Substitutions in a minibinder against an actinomycete N-acetyltransferase domain-containing protein

The target is an N-acetyltransferase domain-containing protein from Actinomycetes, or possibly one domain of it: MLIREATTADWPGIWAVLEPIIRAGETYTFPRDAHQDTIRTAWMPADAAVSENDAATPARPTRTFVVTEETGGTSAPMIVASAQLHPNFPGAGSHIANASFAVHPDHEGKGYGRLLAHHVLNAAFADDYAAMVFNAVVESNTGAVYLWESLGFGIMTTIPGAFLHPVLGPVGLHTMYKALHA

The starting minibinder has the sequence: SDDETLAGLTADEFRQLFEQMMQQMQELAEMFRRIENYGEPNVDLDSPEMKRKRKLYRMMLRFFGGGNIR

Predicted starting complex, target first:
């Protein structure tokens, strides 16, 4: 198992992780029917942002990570999870981190979510972010809420009924926060 | 006034900004869903205006997508 920065060649493997989660519509705020190209540019904008013609390279560029697992055969290692780290707001608000995470449904329960969470928090600390915020954590995603609370995040507020779960109906969205240097 | 979001905002101001951004994302998502599902023959998808709207939509997806793990 390996965690590393993603390259553009990783996108098909990353999409294989993301698509079943997005289509299920239970835990992400992405539209269930979102097109792959839209998600790709949201998840992996870094290559477009660092072109020679972009003179204003951000101090904290988007970073995309993958977790790979050996397949046991002659095939390249399989991507089983991905995360991205980025500023929550542009400009003066760019000192606060935000991050997204996905673990392939067939690889749940292996600790990859917690492993990625630690890696991304360490990366955010190293990139000198003051804090990390998640703006819209789905209330019924109790595994994610438990994970973040165990890592020192708190729930700042909850907007009731703001997410339509396909089975449960309206559920809340939490804003969660952790200071990184306090 | 100050452009910093956390240092310059009360809890109520942050909640109001959150709700405005979520509504804007939903409007952009619905617009692009209509374009992608039904086509908009009078809309130039390569125009600078449409490129800016698509970039804003992608930024909003990242803003609201964080912290969810399955």
């Amino acid at each position: 198992m390996l965690i590393r920065e993603a390259t553009t060649a990783d996108w098909p493997g990353i999409w294989a992780v993301l698509e079943p989660i997005i289509r299920a519509g239970e835990t992400y705020t992405f539209p269930r029917d979102a097109h792959q190209d839209t998600i790709r540019t949201a998840w992996m904008p870094a290559d477009a942002a660092v072109s020679e013609n972009d003179a204003a390279t951000p101090a904290r560029p988007t970073r995309t990570f993958v977790v790979t697992e050996e397949t046991g055969g002659t095939s390249a290692p399989m991507i089983v999870a991905s995360a991205q780290l980025h500023p929550n707001f542009p400009g003066a608000g760019s000192h606060i981190a935000n991050a997204s995470f996905a673990v392939h449904p067939d690889h749940e329960g292996k600790g990859y979510g917690r492993l990625l969470a630690h890696h991304v928090l360490n990366a955010a600390f190293a990139d000198d972010y003051a804090a990390m915020v998640f703006n819209a954590v789905v209330e019924s995603n109790t595994g994610a809420v438990y994970l973040w609370e165990s890592l020192g995040f708190g729930i700042m507020t909850t907007i009731p009924g703001a997410f339509l779960h396909p089975v449960l109906g309206p559920v809340g969205l939490h804003t969660m926060y952790k200071a990184l240097h306090a | 006034s100050d452009d910093e979001t956390l240092a310059g905002l009360t809890a109520d101001e942050f909640r109001q900004l959150f709700e405005q951004m979520m509504q804007q994302m939903q409007e952009l998502a619905e617009m692009f869903r209509r374009i992608e599902n039904y086509g908009e023959p009078n809309v130039d998808l390569d125009s600078p205006e449409m490129k800016r709207k698509r970039k804003l939509y992608r930024m909003m997806l990242r803003f609201f997508g964080g912290g969810n793990i399955r």

All structures and outcomes described here come from computation rather than measurement.

The first design combines Asp3→Leu and Phe63→Ala. Binder Asp3 has no lasting target contact, whereas Phe63, in helix 2, rests against target Asn88, Phe89 and Asn135. This variant is predicted to bind less tightly than the starting sequence, which remains the working design. Its placement on the target is too uncertain to describe. Loss of the aromatic ring is the likelier cause, although the substitutions are not tested separately.

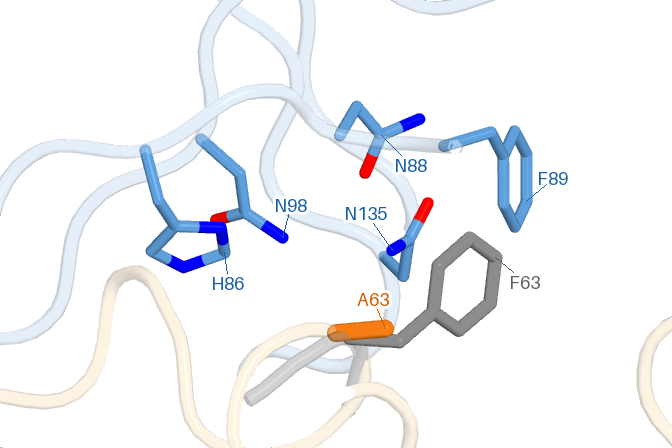
Phe63→Ala is shown with the old side chain in gray, the new in orange, and target residues, including Asn88, Phe89 and Asn135, in blue. Here and below, any dashes link polar atoms that lie close in one sampled model; the text counts only contacts that most of the models share.

The next design carries Arg58→Asp and Gly66→Ser. In the binder, helix 2 residue Arg58 lies against target Thr41 and Ala42, and loop residue Gly66 grazes the target around Ser100 and Ala136. The pair likely ranks below the working design and is dropped. No reliable bound structure emerges, but a short, charged aspartate may replace arginine's long aliphatic stem poorly.

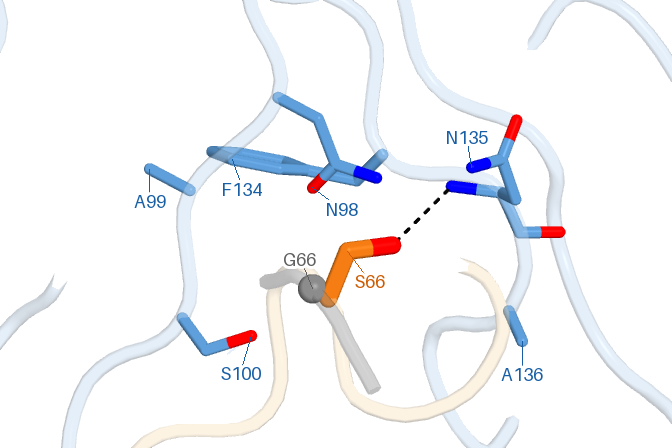
Gly66→Ser is shown near target Asn98, Ala99, Ser100 and Ala136.

Glu4→Asp shortens a residue in the binder's N-terminal loop that has no consistent target partner. Predicted affinity is essentially unchanged, and glutamate stays. Aspartate also finds no partner, which may explain the indifference.

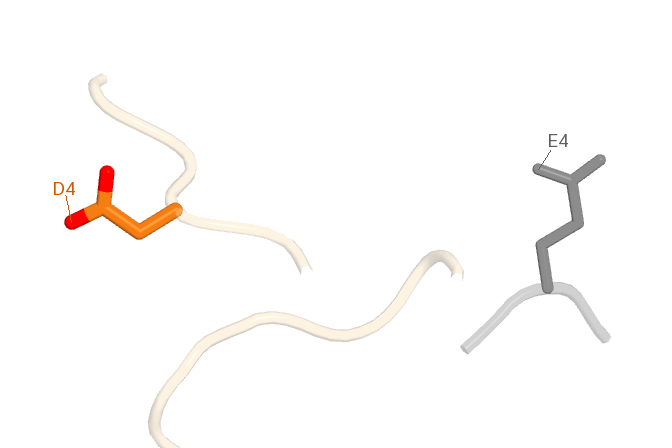
Glu4→Asp is shown with the old binder overlaid on the new pose and no target residue close enough to draw.

Met25→Tyr replaces a helix 1 residue that only brushes target Thr29. With this substitution, modelled binding improves, and the variant becomes the working design. The tyrosine hydrogen-bonds to the backbone of Thr29, suggesting that its hydroxyl anchors this target loop as methionine cannot. Binder Glu36 also shifts its hydrogen bond from target His35 to Thr38.

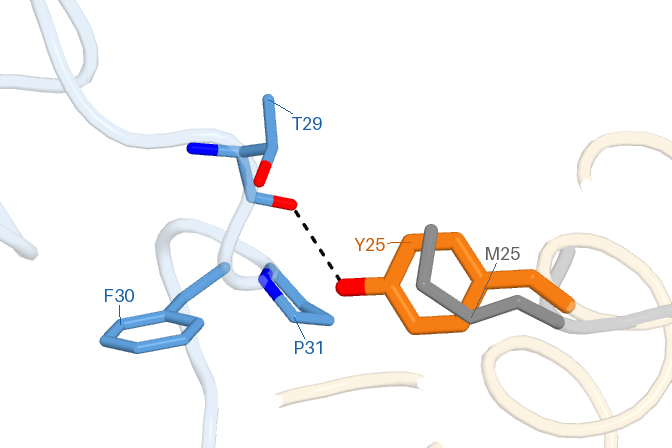
Met25→Tyr is shown beside target Thr29, Phe30 and Pro31.

Met59→Leu and Asn68→Trp follow. Binder Met59, in helix 2, contacts target Pro90, while Asn68, in the C-terminal loop, lies against target Thr27, Tyr28 and Val137 and hydrogen-bonds to the backbones of Ala136 and Val138. The variant shows poorer predicted binding and is set aside. Leu59 loses touch with the target, and Trp68 sits among target Ile21, Tyr28, Trp43, Ser100 and Ala102. That packing may not repay the lost hydrogen bonds, though either substitution could contribute.

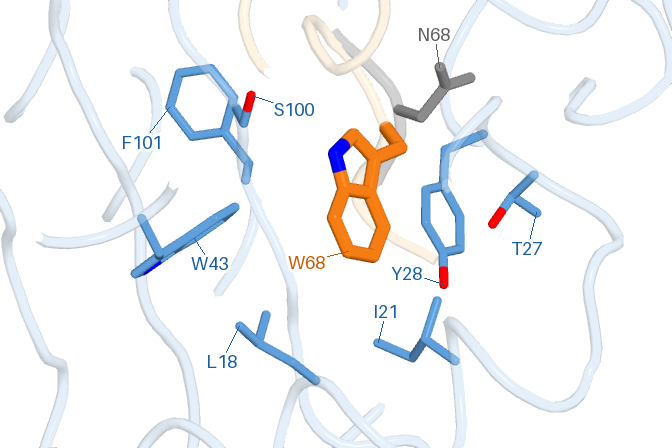
Asn68→Trp is shown among target Ile21, Tyr28, Trp43 and Ser100.

Ala7→Phe alters a binder loop residue with no stable contact, and the accompanying Met59→Tyr revisits the neighbour of target Pro90. The model suggests that affinity is higher than before, and both are carried forward. Phe7 settles against target Phe89 and Val133, while Tyr59 hydrogen-bonds to the backbone of target Asn88. The gain may reflect burial of hydrophobic surface, the new polar contact, or both.

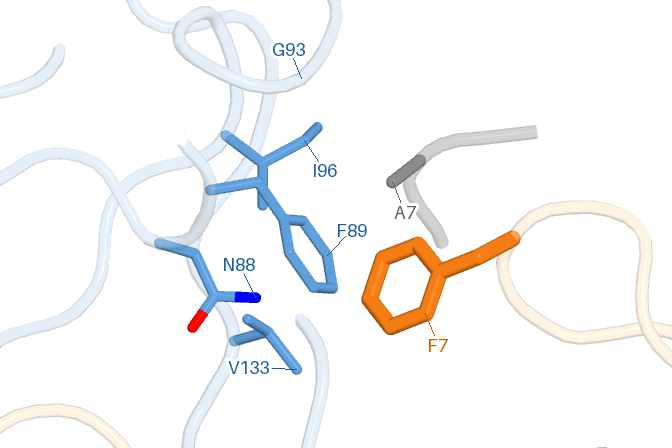
Ala7→Phe is shown with target Phe89, Ile96 and Val133.

Phe14→Tyr and Arg58→Ile change both binder helices. Phe14 contacts target Thr157 and Thr175, and Arg58 contacts target Thr41. This variant is predicted to bind more tightly than the working design and replaces it. Tyr14 keeps the ring's contacts and adds a hydrogen bond to Thr175, while Ile58 covers Thr41 and Ala42 on a target helix. A hydroxyl plausibly suits the threonine-bearing strands, and a compact hydrophobe the helix, but their contributions cannot be separated.

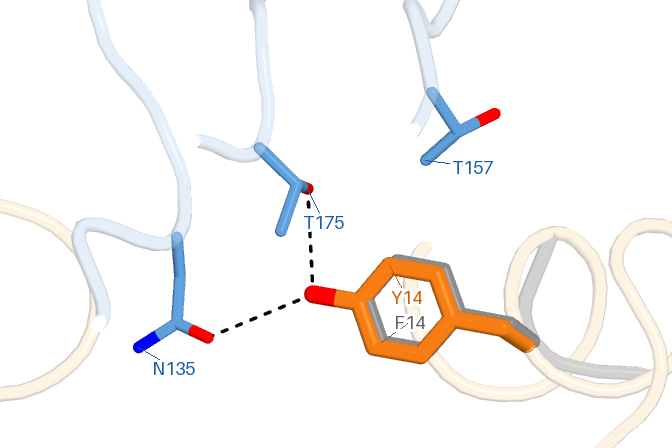
Phe14→Tyr is shown with target Asn135, Thr157 and Thr175.

Lys55→Leu removes a helix 2 charge in marginal contact with target Asn53. The binder likely ranks alongside the working design, which keeps lysine. Leucine makes no persistent contact, as might be expected at the rim of an interface.

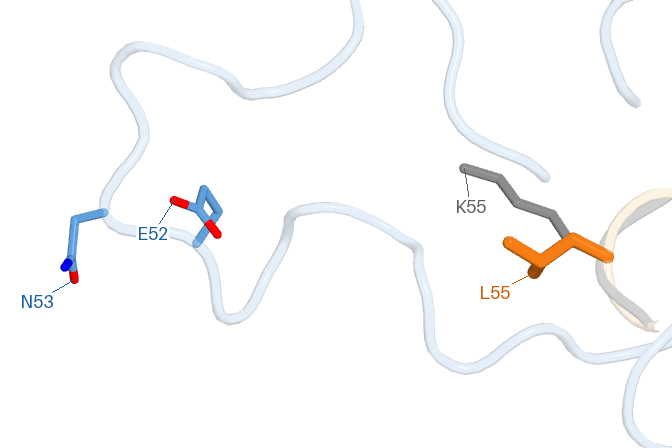
Lys55→Leu is shown near target Glu52 and Asn53.

Arg15→Val and Lys55→Pro replace, respectively, a helix 1 residue lying against target Ile159 and the lysine beside target Asn53. Computed affinity after these substitutions is about the same, and neither is kept. Val15 only skims target Thr157, and Pro55 has no regular partner. New contacts from binder Leu6 to target Tyr177, and from binder Asn37 to the backbone of target Asp33, may offset the lost packing.

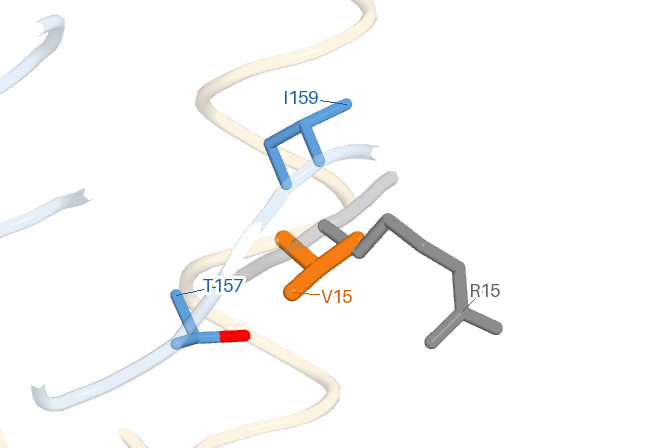
Arg15→Val is shown with target Thr157 and Ile159.

Gly65→Leu and Gly66→Trp add side chains where helix 2 gives way to the C-terminal loop. The backbone of binder Gly65 hydrogen-bonds to target Ser100, and Gly66 lightly contacts the target around Ser100 and Ala136. With this pair, predicted binding weakens greatly, and both glycines stay. Leu65 meets target Tyr28, Phe30, Trp43, Gln84 and Ser100, and Trp66 meets target Phe134, Ala136, Val137 and Trp148. However, binder Phe64 loses contact with Ala136, and binder Gly67 loses its backbone hydrogen bond to Trp148. The combined bulk probably distorts a closely fitted segment.

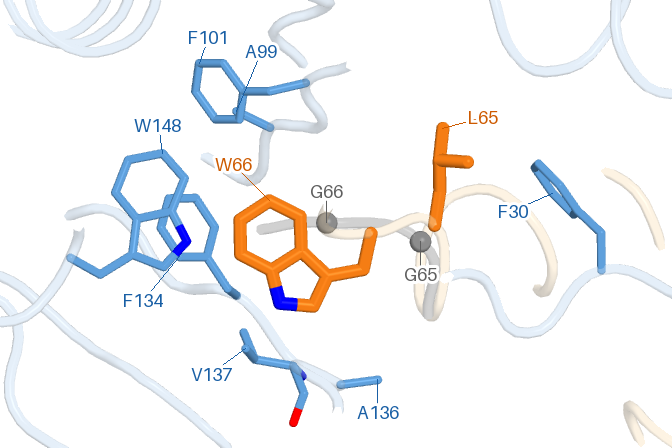
Gly65→Leu and Gly66→Trp are shown among target Phe30, Phe134, Val137 and Trp148.

Gly66→Ser returns to that lightly contacting glycine, now with Asn68→Asp at the residue that hydrogen-bonds to target Ala136 and Val138. The variant shows little change in predicted binding and is not adopted. Ser66 makes only slight contact, while Asp68 stays against target Thr27 and Tyr28 and hydrogen-bonds to Thr27 and Asn141. A similarly sized polar residue apparently can exchange one set of bonds for another. Tolerance of serine here also points to Asp58 as the earlier liability, although the background differs.

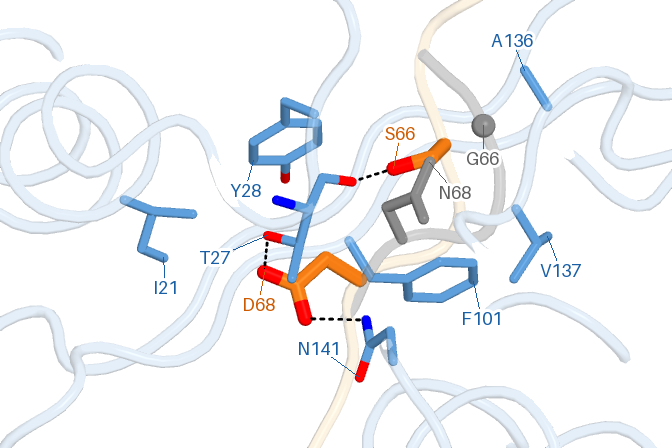
Gly66→Ser and Asn68→Asp are shown with target Thr27, Tyr28, Ala136 and Asn141.

Lys55→Arg preserves the positive charge beside target Asn53. The model suggests that affinity stays where it was, and the working design stands. Like leucine and proline, arginine forms no durable contact, so this position seems to contribute little.

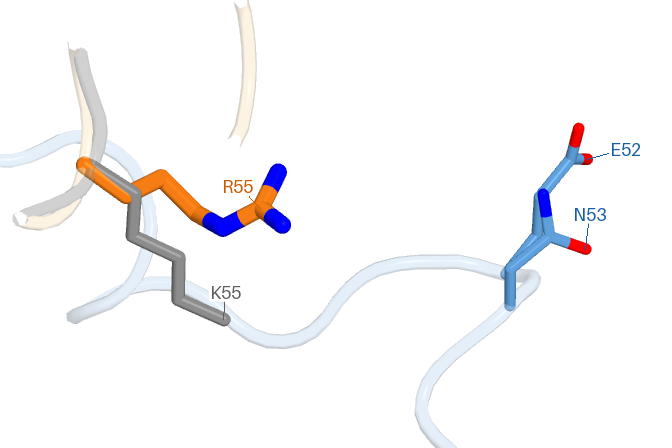
Lys55→Arg is shown near target Glu52 and Asn53.

Phe7→Tyr and Arg70→Gly alter opposite ends of the binder. Phe7 nestles against target Phe89, Ile96 and Val133, and Arg70 forms a salt bridge with target Glu108. This variant is expected to bind about as tightly as the working design and is not retained. Tyr7 keeps only Phe89, and Gly70 cannot form the side-chain salt bridge. Binder Gly66 gains a backbone hydrogen bond to target Ser100, but the contacts do not clearly explain why the losses cost so little.

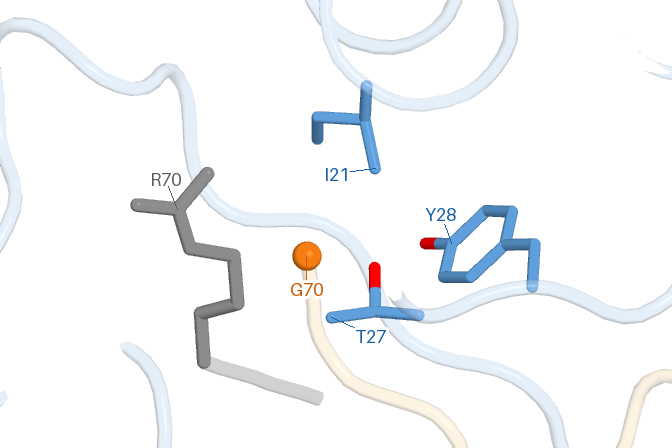
Arg70→Gly is shown near target Ile21, Thr27 and Tyr28, with the old binder overlaid on the new pose.

Asn37→Thr and Gly66→Met replace residues in glancing contact, the former in helix 1 near target Asp33 and His35, the latter near target Ser100 and Ala136. The binder likely ranks level with the working design, which is unchanged. Thr37 remains peripheral. Met66 reaches target Phe134, Val137 and Trp148, and its backbone hydrogen-bonds to target Ser100 and Phe101, but binder Phe64 and Gly65 lose backbone bonds. Position 66 thus seems to admit a large, flexible side chain, with gains and losses cancelling.

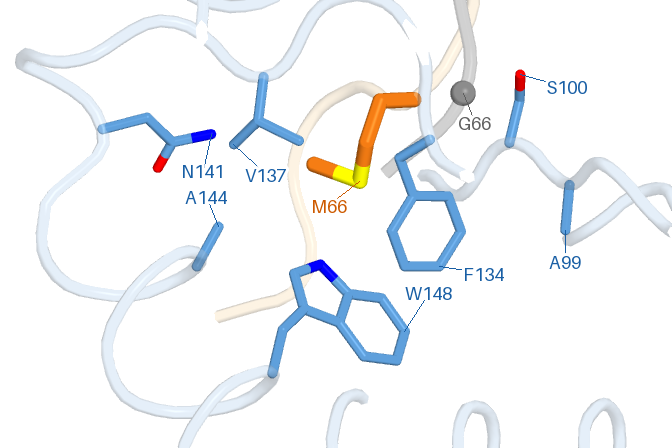
Gly66→Met is shown among target Ser100, Phe134, Val137 and Trp148.

Phe18→Leu removes a helix 1 ring that contacts target Ala136, Ile159 and Leu173. With leucine, computed binding improves, and the substitution is kept. Leu18 lies against target Asn135 and Ile159, while binder Leu6, Arg15 and Glu19 gain contacts with target Tyr177, Thr157 and Ile159, respectively. The smaller side chain may let the helix seat better, outweighing losses that include the hydrogen bond from binder Tyr14 to target Thr175.

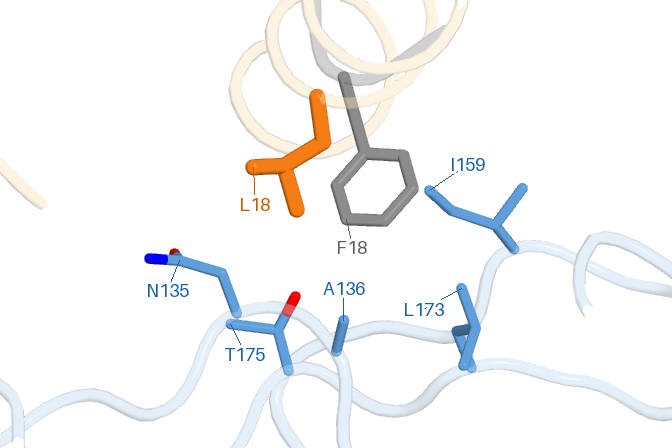
Phe18→Leu is shown with target Asn135, Ala136, Ile159 and Leu173.

Ala11→Leu and Met22→Tyr enlarge helix 1 residues that scarcely reach the target, Ala11 at Met156 and Thr157, and Met22 at Leu173. The variant shows better predicted binding and becomes the working design. Leu11 now rests on target Met156, and Tyr22 spans target Thr29, Ala162 and Leu173. Either or both may help by filling unused space along the helix.

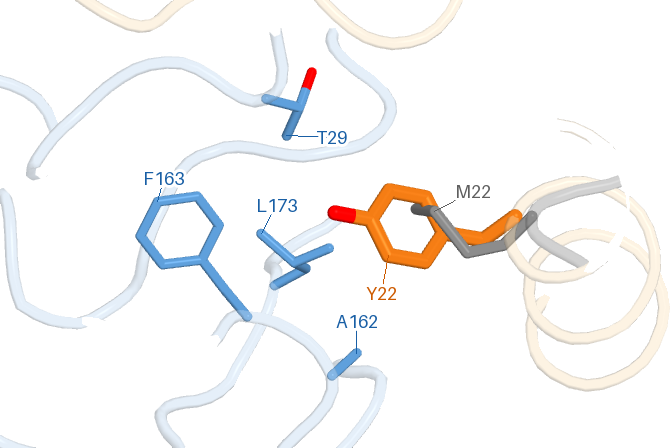
Met22→Tyr is shown with target Thr29, Ala162, Phe163 and Leu173.

Leu6→Phe is paired with Asn37→Leu. Binder Leu6, in the N-terminal loop, contacts target Met156 and Tyr177, and Asn37 now hydrogen-bonds to target Asp33 and His35. Modelled affinity is about the same afterwards, and neither substitution is kept. Phe6 additionally reaches target Thr175, whereas Leu37 gives up the hydrogen bonds and binder Tyr14 and Arg15 lose some packing. These effects may balance.

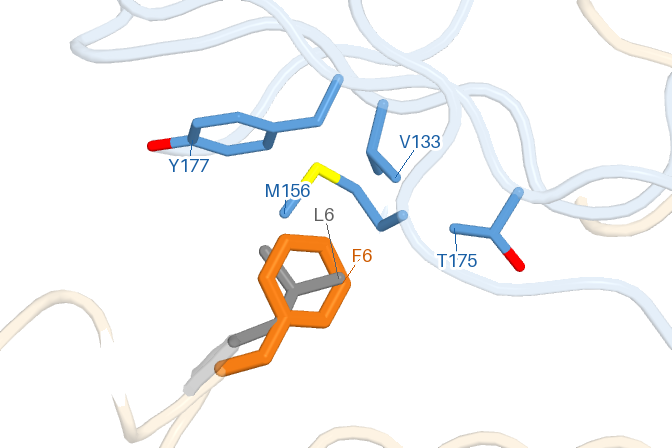
Leu6→Phe is shown with target Met156, Thr175 and Tyr177.

The best design overall carries Ala7→Phe, Ala11→Leu, Phe14→Tyr, Phe18→Leu, Met22→Tyr, Met25→Tyr, Arg58→Ile and Met59→Tyr. It is predicted to bind far better than the start, and its interface is modelled with confidence.

Its sequence is: SDDETLFGLTLDEYRQLLEQMYQQYQELAEMFRRIENYGEPNVDLDSPEMKRKRKLYIYMLRFFGGGNIR

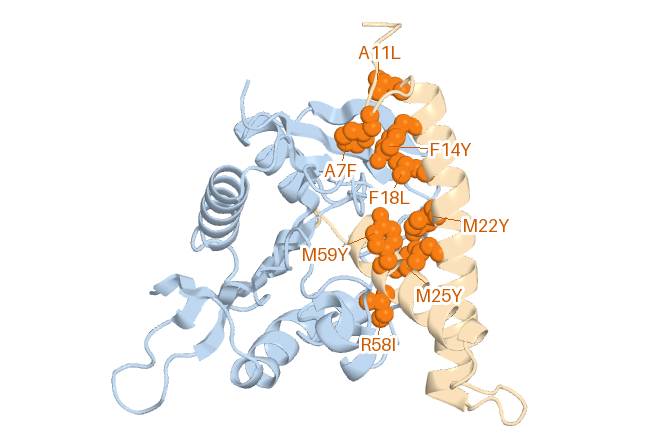
The final complex is shown with the target in pale blue, the binder in pale orange, and side chains that differ from the start as orange spheres.

The predictions favor a binder that covers the target's hydrophobic patches with side chains of fitting size. These include an aromatic ring at binder position 7 against target Phe89 and Val133, leucine at 11 against Met156, leucine rather than phenylalanine at 18 against Ile159, and isoleucine at 58 against Thr41 and Ala42. Tyrosine suits binder positions 14, 25 and 59, where packing can accompany a hydrogen bond, and position 22, where it extends the packing. Of these preferences, only those at 18 and 25 rest on single substitutions.

The predictions also favor preserving the binder segment from Phe63 to Ile69, with its backbone hydrogen bonds, an aromatic residue at 63, glycine at 65 and a small polar residue at 68. Ile69 occupies a hydrophobic site by target Phe101 and Val103, although no alternative is tested. On the evidence of paired substitutions, the choices to avoid are alanine at 63, aspartate at 58, tryptophan at 68 and simultaneous bulk at 65 and 66. The replacements tried at binder positions 4, 37, 55 and 70 make little predicted difference.